# Fitting a nanobody to an Mrr-like domain

How does a binder cover exposed leucine and phenylalanine side chains while satisfying the charged and amide groups around them? That is the problem posed by a patch of helices and loops on our target, a bacterial restriction system protein containing an Mrr-like N-terminal domain. Every structure and binding effect here is predicted by computer rather than measured.

The target sequence: MEAEVASAITESELYVPLLQILDKAPGGFMTTAAIVVELENLFQPEGIDAEILKNRSDTHFSQKVRNIISHKNVPGNPINDGLVIYHSKRHGLEITDAGRAYLKRKGL

The starting nanobody: EVQLVESGGGVVQPGGSLRLSCAASGSIDSILTSAWYRQAPGKQRELVALIFLDGGRRSADSVKGRFTISRVNAKDTVYLQMNSLRPEDTALYYCYMHIFSSGRFRNYWGQGTLVTVSS

Predicted starting complex, target first:
Amino acid sequence: MEAEVASAITESELYVPLLQILDKAPGGFMTTAAIVVELENLFQPEGIDAEILKNRSDTHFSQKVRNIISHKNVPGNPINDGLVIYHSKRHGLEITDAGRAYLKRKGL
Amino acid sequence: EVQLVESGGGVVQPGGSLRLSCAASGSIDSILTSAWYRQAPGKQRELVALIFLDGGRRSADSVKGRFTISRVNAKDTVYLQMNSLRPEDTALYYCYMHIFSSGRFRNYWGQGTLVTVSS
Repeated sequence: MEAEVASAITESELYVPLLQILDKAPGGFMTTAAIVVELENLFQPEGIDAEILKNRSDTHFSQKVRNIISHKNVPGNPINDGLVIYHSKRHGLEITDAGRAYLKRKGL
Repeated sequence: EVQLVESGGGVVQPGGSLRLSCAASGSIDSILTSAWYRQAPGKQRELVALIFLDGGRRSADSVKGRFTISRVNAKDTVYLQMNSLRPEDTALYYCYMHIFSSGRFRNYWGQGTLVTVSS
């Protein structure tokens, strides 16, 4: 569960930045751990998003990143929409040709 | 290698304005996030404002409505327009950029530019 404040970062705000870093990564693939690091660098989370989750070693922000995978069956999610492939054995995400085409259509 | 050069700091009266600049130089493929941080004496460094690659912006509640971050991509330069300045805005202001260059993601920090708002 995440708290919603005026400055809180939403899960859907992560989608395009996720595609952008995957598009730049070698082979279009990054581990989930690397994605968390890069999205943290992009978003510079503060307040509730920077707080460590109860009984965990990660933050609320990192949980929002991992929730992209947990919510992979929700319309609009990049995995659901075929823009990204989740590779459970490799613990990471890969951008698809559709994901790269999506970025091009957005001028990104 | 990438270097960030900040400018625009100085001494100003309360209610005044300053414009900070941060220019990135070196081998740059793309600037992904640009931000301004500040650190007042005896306080932790805090994020003031940031701008994403797509132009989206976020700022600290303490500066909302007074400070505006902007970027000119052609110049690899980010700005912080600071209006209605208050004594509590006195701090060393740092530029931060997350940059993709030579196949790698890297963080860069400027040396800081001092802003003093004297009452």

Numbering is sequential along each chain, not by an antibody scheme. All mutations are in the binder, and each mutant is compared with the template, the best design so far.

## 1. Positions 33, 56 and 98

What happens with Thr33 to Ser, Gly56 to Ile and His98 to Phe together? Thr33 touches the target's Leu42 and hydrogen-bonds to its backbone, Gly56 has no steady partner, and His98 hydrogen-bonds to target Glu38 while touching Asn41 and Leu42.

Predicted affinity decreases. No reliable structure emerges, and the blame cannot be divided among the mutations.

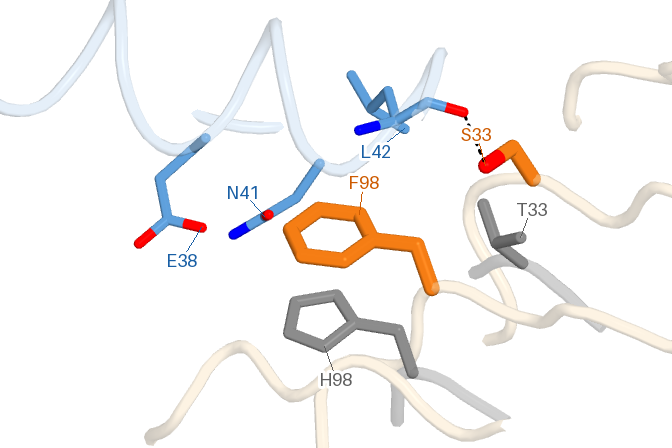
His98 to Phe and Thr33 to Ser, with old side chains gray, new ones orange, and target Glu38, Asn41 and Leu42 blue. These views use one predicted model apiece and draw its polar contacts as dashes; the description keeps to bonds found in a majority of the models.

## 2. Position 52

Phe52, in CDR2, rests against the target's Phe43. What does Phe52 to Asp do?

The mutant underperforms badly in silico, and its placement is uncertain. Burying a carboxylate against a nonpolar ring probably costs too much.

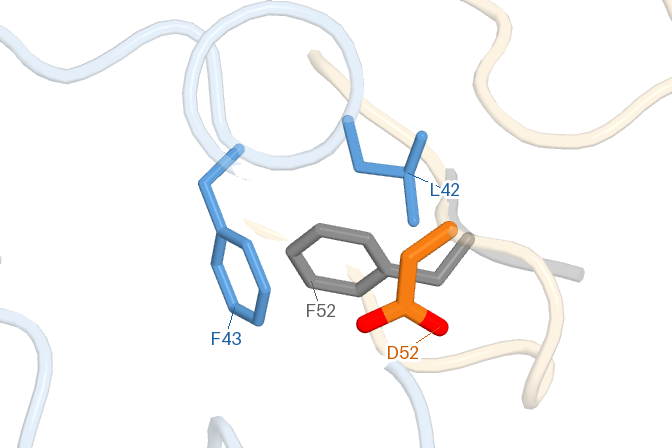
Phe52 to Asp, overlaid on the template's pose, with target Leu42 and Phe43.

## 3. Position 98

How does His98 to Phe fare alone, replacing the CDR3 ring that hydrogen-bonds to target Glu38?

Predicted affinity decreases sharply, leaving no dependable structure. Phenylalanine cannot make that hydrogen bond, which may matter in this template. The first mutant's milder loss suggests that its other mutations compensate in part.

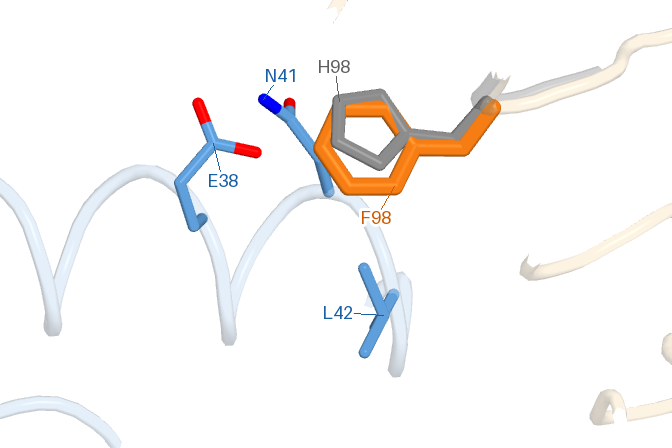
His98 to Phe, overlaid on the template's pose, with target Glu38, Asn41 and Leu42.

## 4. Position 52

What about Phe52 to Pro, which offers target Phe43 a smaller ring?

The decrease in predicted affinity is large, and the complex is poorly defined. Proline restricts the backbone and lacks an amide hydrogen, so it may distort CDR2.

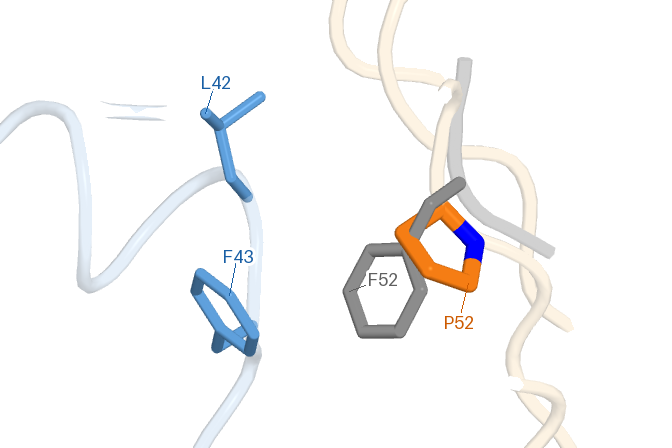
Phe52 to Pro, with target Leu42 and Phe43.

## 5. Positions 30, 32 and 98

Ser30 hydrogen-bonds to target Lys24, Leu32 touches target Lys24 and Leu42, and His98 bonds to target Glu38. What follows from Ser30 to Pro, Leu32 to Thr and His98 to Asn?

This mutant greatly underperforms in silico and cannot be placed reliably. Lost hydrogen bonding, reduced packing or a stiffened CDR1 could each contribute.

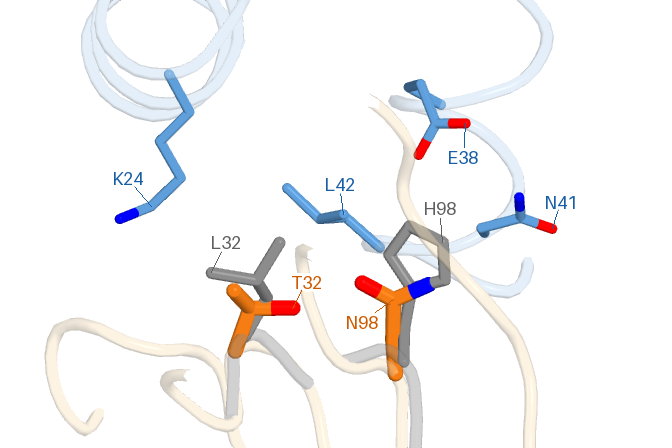
His98 to Asn and Leu32 to Thr, overlaid on the template's pose, with target Lys24, Glu38, Asn41 and Leu42.

## 6. Position 53

Leu53 only grazes the target's Gln20. Does Leu53 to Arg matter?

It does: predicted affinity decreases steeply, and the binding geometry becomes uncertain. So faint a contact does not explain the loss.

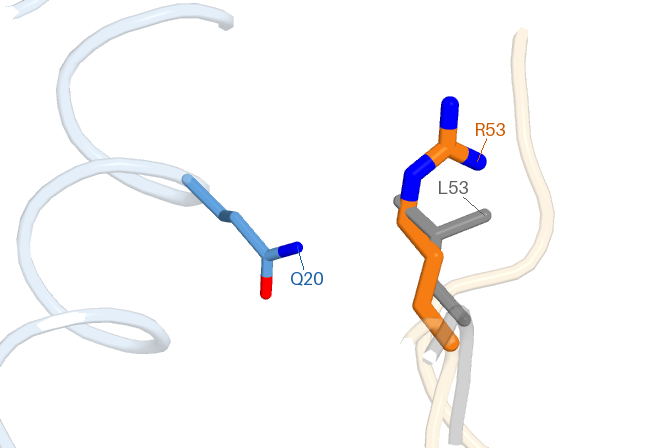
Leu53 to Arg, with target Gln20.

## 7. Position 52

How does Phe52 to Trp do, enlarging the aromatic ring that meets target Phe43?

It underperforms in silico, though less than aspartate or proline. There is no trustworthy structure, but tryptophan plausibly brings suitable chemistry with too much bulk.

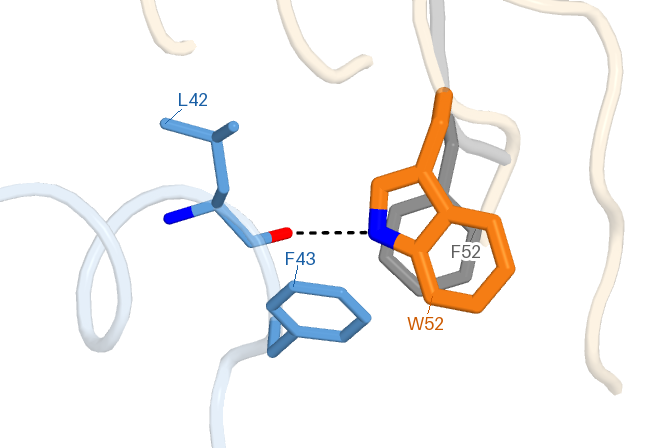
Phe52 to Trp, with target Leu42 and Phe43.

## 8. Position 33

Thr33, in CDR1, lies against target Leu42 and hydrogen-bonds to its backbone. What does Thr33 to Ser, removing one methyl group, do alone?

Predicted affinity increases greatly, and this mutant becomes the template. Serine keeps both interactions. Binder Phe52 now packs against target Leu42 and binder Asn107 against target Asn41, while binder Leu32 leaves target Lys24. Removing the methyl may let neighboring side chains settle closer.

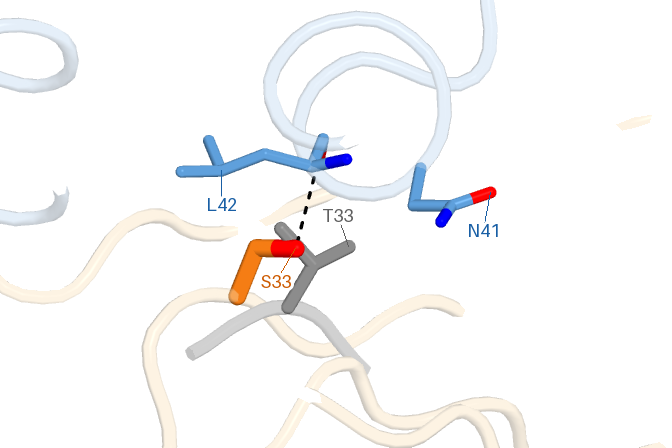
Thr33 to Ser, with target Asn41 and Leu42.

## 9. Position 58

Arg58, in CDR2, hydrogen-bonds to the target's Ser7, touches its Ile9 and forms a salt bridge with its Glu13. What should we expect from Arg58 to Ile?

In silico it underperforms severely, with no convincing arrangement on the target. Isoleucine's shorter reach and lack of polar groups are the likely causes.

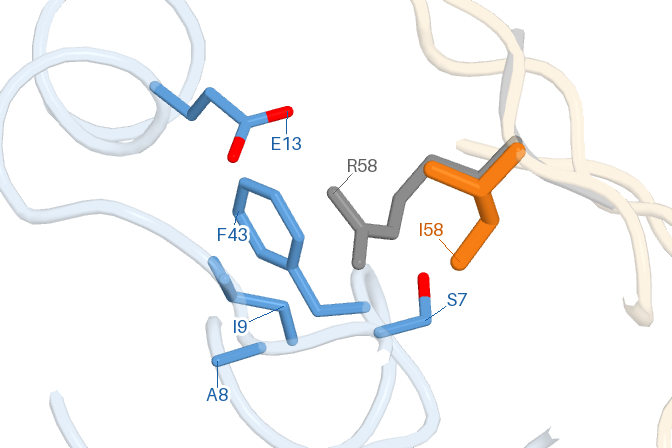
Arg58 to Ile, overlaid on the template's pose, with target Ser7, Ile9 and Glu13.

## 10. Position 52

Phe52 now touches both Leu42 and Phe43 of the target. Where does Phe52 to Val take us?

Predicted affinity increases, and Val52 joins Ser33 in the template. Valine keeps both contacts, although binder Asp54 loses touch with target Leu108. A compact hydrophobic side chain seems to fit this patch better than an aromatic ring.

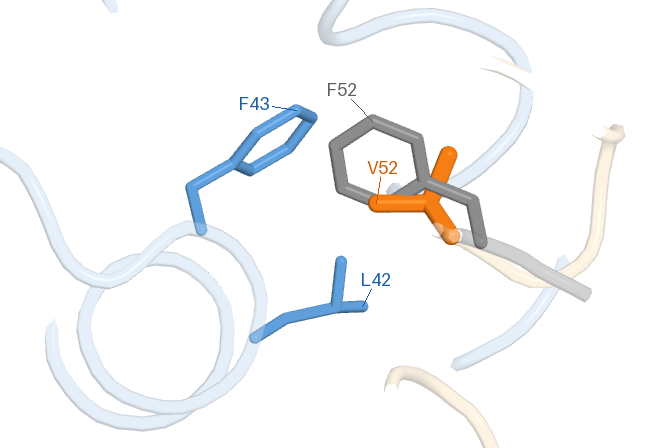
Phe52 to Val, with target Leu42 and Phe43.

## 11. Position 98

His98 still bonds to the target's Glu38 and touches its Asn41 and Leu42. How does His98 to Phe fare on this template?

The mutant underperforms in silico. Phenylalanine lies against the same residues, but the hydrogen bond disappears, as does binder Asn107's packing against target Asn41. The ring apparently does not repay those losses here.

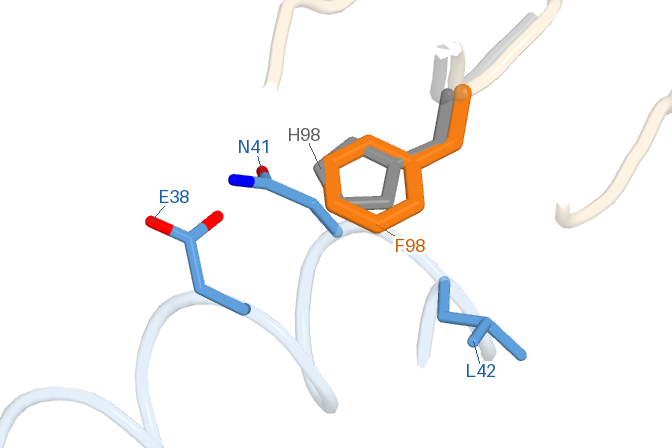
His98 to Phe, with target Glu38, Asn41 and Leu42.

## 12. Positions 54, 98 and 104

What if His98 to Phe comes with Asp54 to Ser and Arg104 to Glu? His98 bonds to target Glu38, Asp54 touches target Val16, and Arg104 has no steady partner.

The combination outperforms the template in silico, and all three mutations are carried forward. Phe98 packs as in the previous mutant, Ser54 still meets Val16, and Glu104 remains unpartnered. Binder Arg58 trades its bonds with target Ala8 and Glu13 for hydrogen bonds to the backbone of target Phe43 and Gln44, and binder Leu53 leaves target Gln20.

Since Phe98 alone is unfavorable, the gain presumably depends on one or both companions. Removing a charge beside nonpolar Val16 is one possible reason.

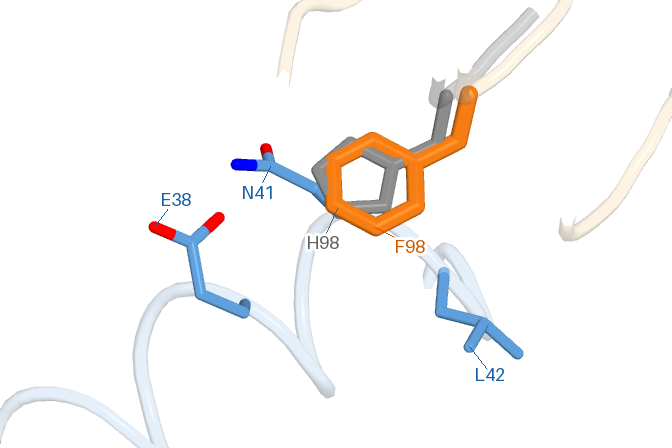
His98 to Phe within the triple mutant, with target Glu38, Asn41 and Leu42.

## 13. Positions 54, 59 and 96

Ser54 touches target Val16, Ser59 has no lasting contact, and Tyr96 hydrogen-bonds to the target's Gln44 and Asn41 backbone. What comes of Ser54 to Trp, Ser59 to Thr and Tyr96 to Ser?

Predicted affinity decreases. Trp54 reaches target Val16, Lys106 and Leu108, and binder Leu53 also meets Leu108, but neither Thr59 nor Ser96 engages the target. Losing tyrosine's interactions may outweigh the added packing, though no mutant isolates this.

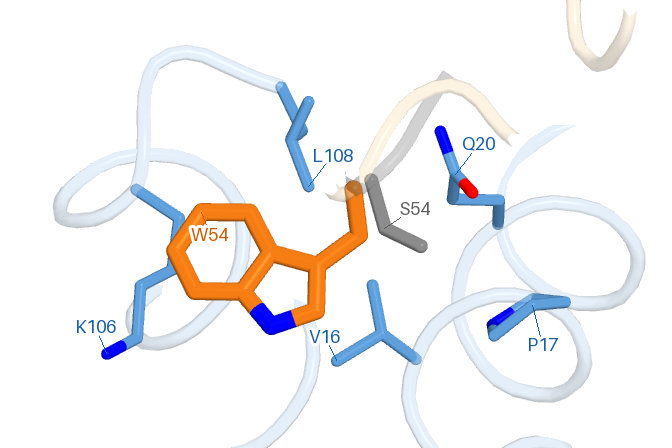
Ser54 to Trp, with target Val16, Lys106 and Leu108.

## 14. Position 56

Gly56, in CDR2, makes no consistent contact. What does Gly56 to Ile do alone?

Predicted affinity is essentially unchanged, so the template stays. Ile56 meets target Glu13 and Phe43, and nearby binder residues gain contacts with target Ser7, Pro17 and Gln20. However, binder Leu50 and Arg58 both release target Gln44, so gains and losses may cancel.

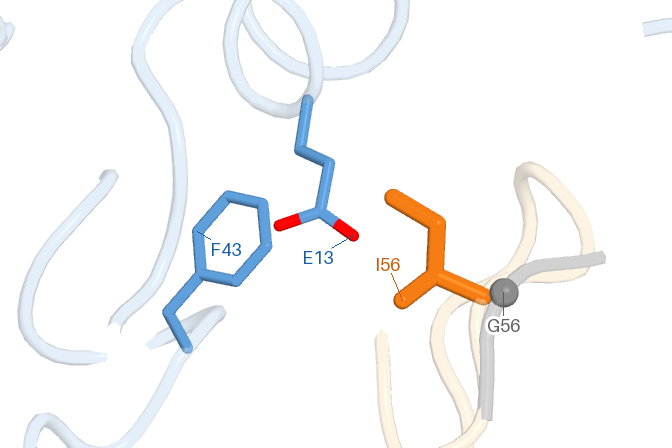
Gly56 to Ile, with target Glu13 and Phe43.

## 15. Positions 52, 54 and 105

Val52 covers target Leu42 and Phe43, Ser54 touches target Val16, and Phe105 spans target Ile21, Lys24 and Glu38. How do Val52 to Ala, Ser54 to Asp and Phe105 to Asp fare together?

They underperform heavily in silico, without a credible complex. Reduced hydrophobic surface and a new carboxylate near Glu38 are both plausible causes, which this mutant cannot separate.

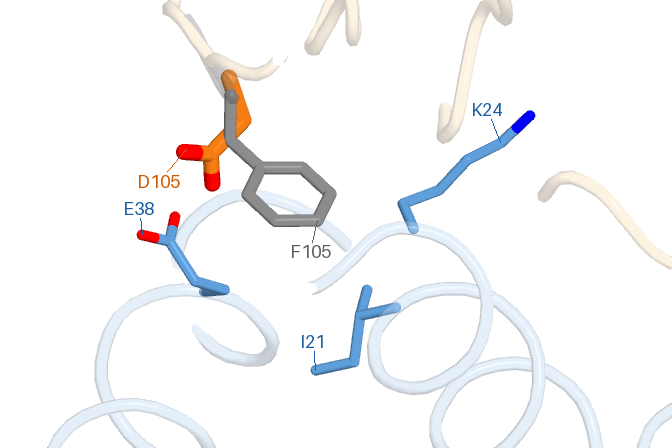
Phe105 to Asp, overlaid on the template's pose, with target Ile21, Lys24 and Glu38.

## 16. Position 107

Asn107, in CDR3, hydrogen-bonds to the target's Asn41. What is the effect of Asn107 to Glu?

Predicted affinity decreases dramatically, and the binder's position is unresolved. Glutamate is longer, charged and unable to donate a side-chain hydrogen bond, any of which could spoil the pairing.

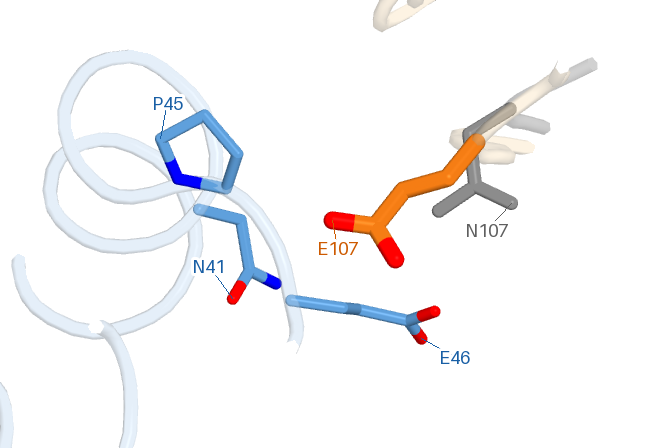
Asn107 to Glu, with target Asn41, Pro45 and Glu46.

## 17. Position 104

Glu104, in CDR3, has no regular partner on the target. Does Glu104 to Thr change anything?

Predicted affinity holds about level, and the template keeps glutamate. Threonine makes no steady contact either, and the result suggests that a negative charge is unnecessary here.

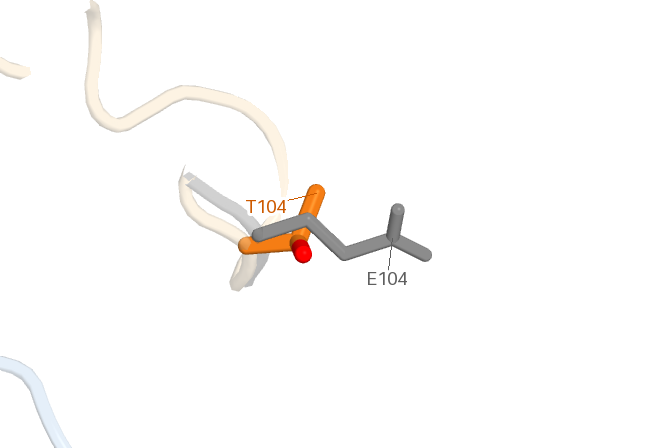
Glu104 to Thr, with no target residue close enough to draw.

## What does this target want?

The best design is mutant 12, which far outperforms the start in silico. It carries Thr33 to Ser, Phe52 to Val, Asp54 to Ser, His98 to Phe and Arg104 to Glu.

Its sequence: EVQLVESGGGVVQPGGSLRLSCAASGSIDSILSSAWYRQAPGKQRELVALIVLSGGRRSADSVKGRFTISRVNAKDTVYLQMNSLRPEDTALYYCYMFIFSSGEFRNYWGQGTLVTVSS

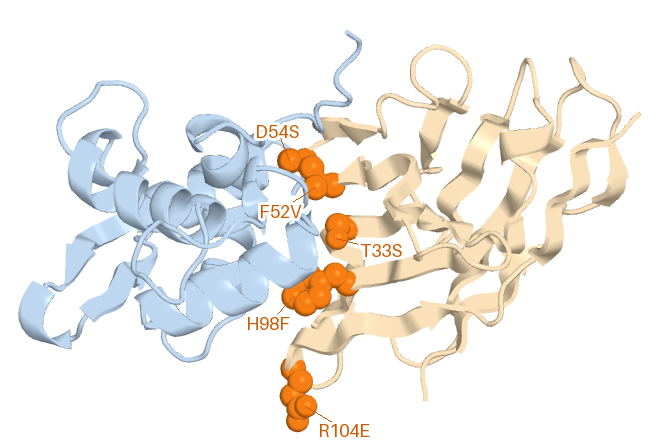
The final complex, with the target pale blue, the binder pale orange and the changed side chains as orange spheres.

The predictions favor a close fit around the target's Leu42 and Phe43: a small hydrogen-bonding serine at binder position 33 and a compact hydrophobic valine at 52, flanked by Leu32 and Leu50. The binder's aromatic Phe100 and Phe105 cover the surface around target Lys24. Phenylalanine at 98 is favored only alongside the mutations at 54 and 104; without them, histidine does better.

Around this core, the modelled interface uses polar side chains of suitable reach. Binder Tyr37 and Tyr96 bond to target Gln44, binder Asn107 to target Asn41, and the long Arg58 to the target's backbone.

The predictions disfavor aspartate, proline or extra bulk at 52, arginine at 53, isoleucine at 58 and glutamate at 107. Less certainly, they argue against removing the aromatic rings at 96 and 105. Extra contacts at the rim do not by themselves increase predicted affinity.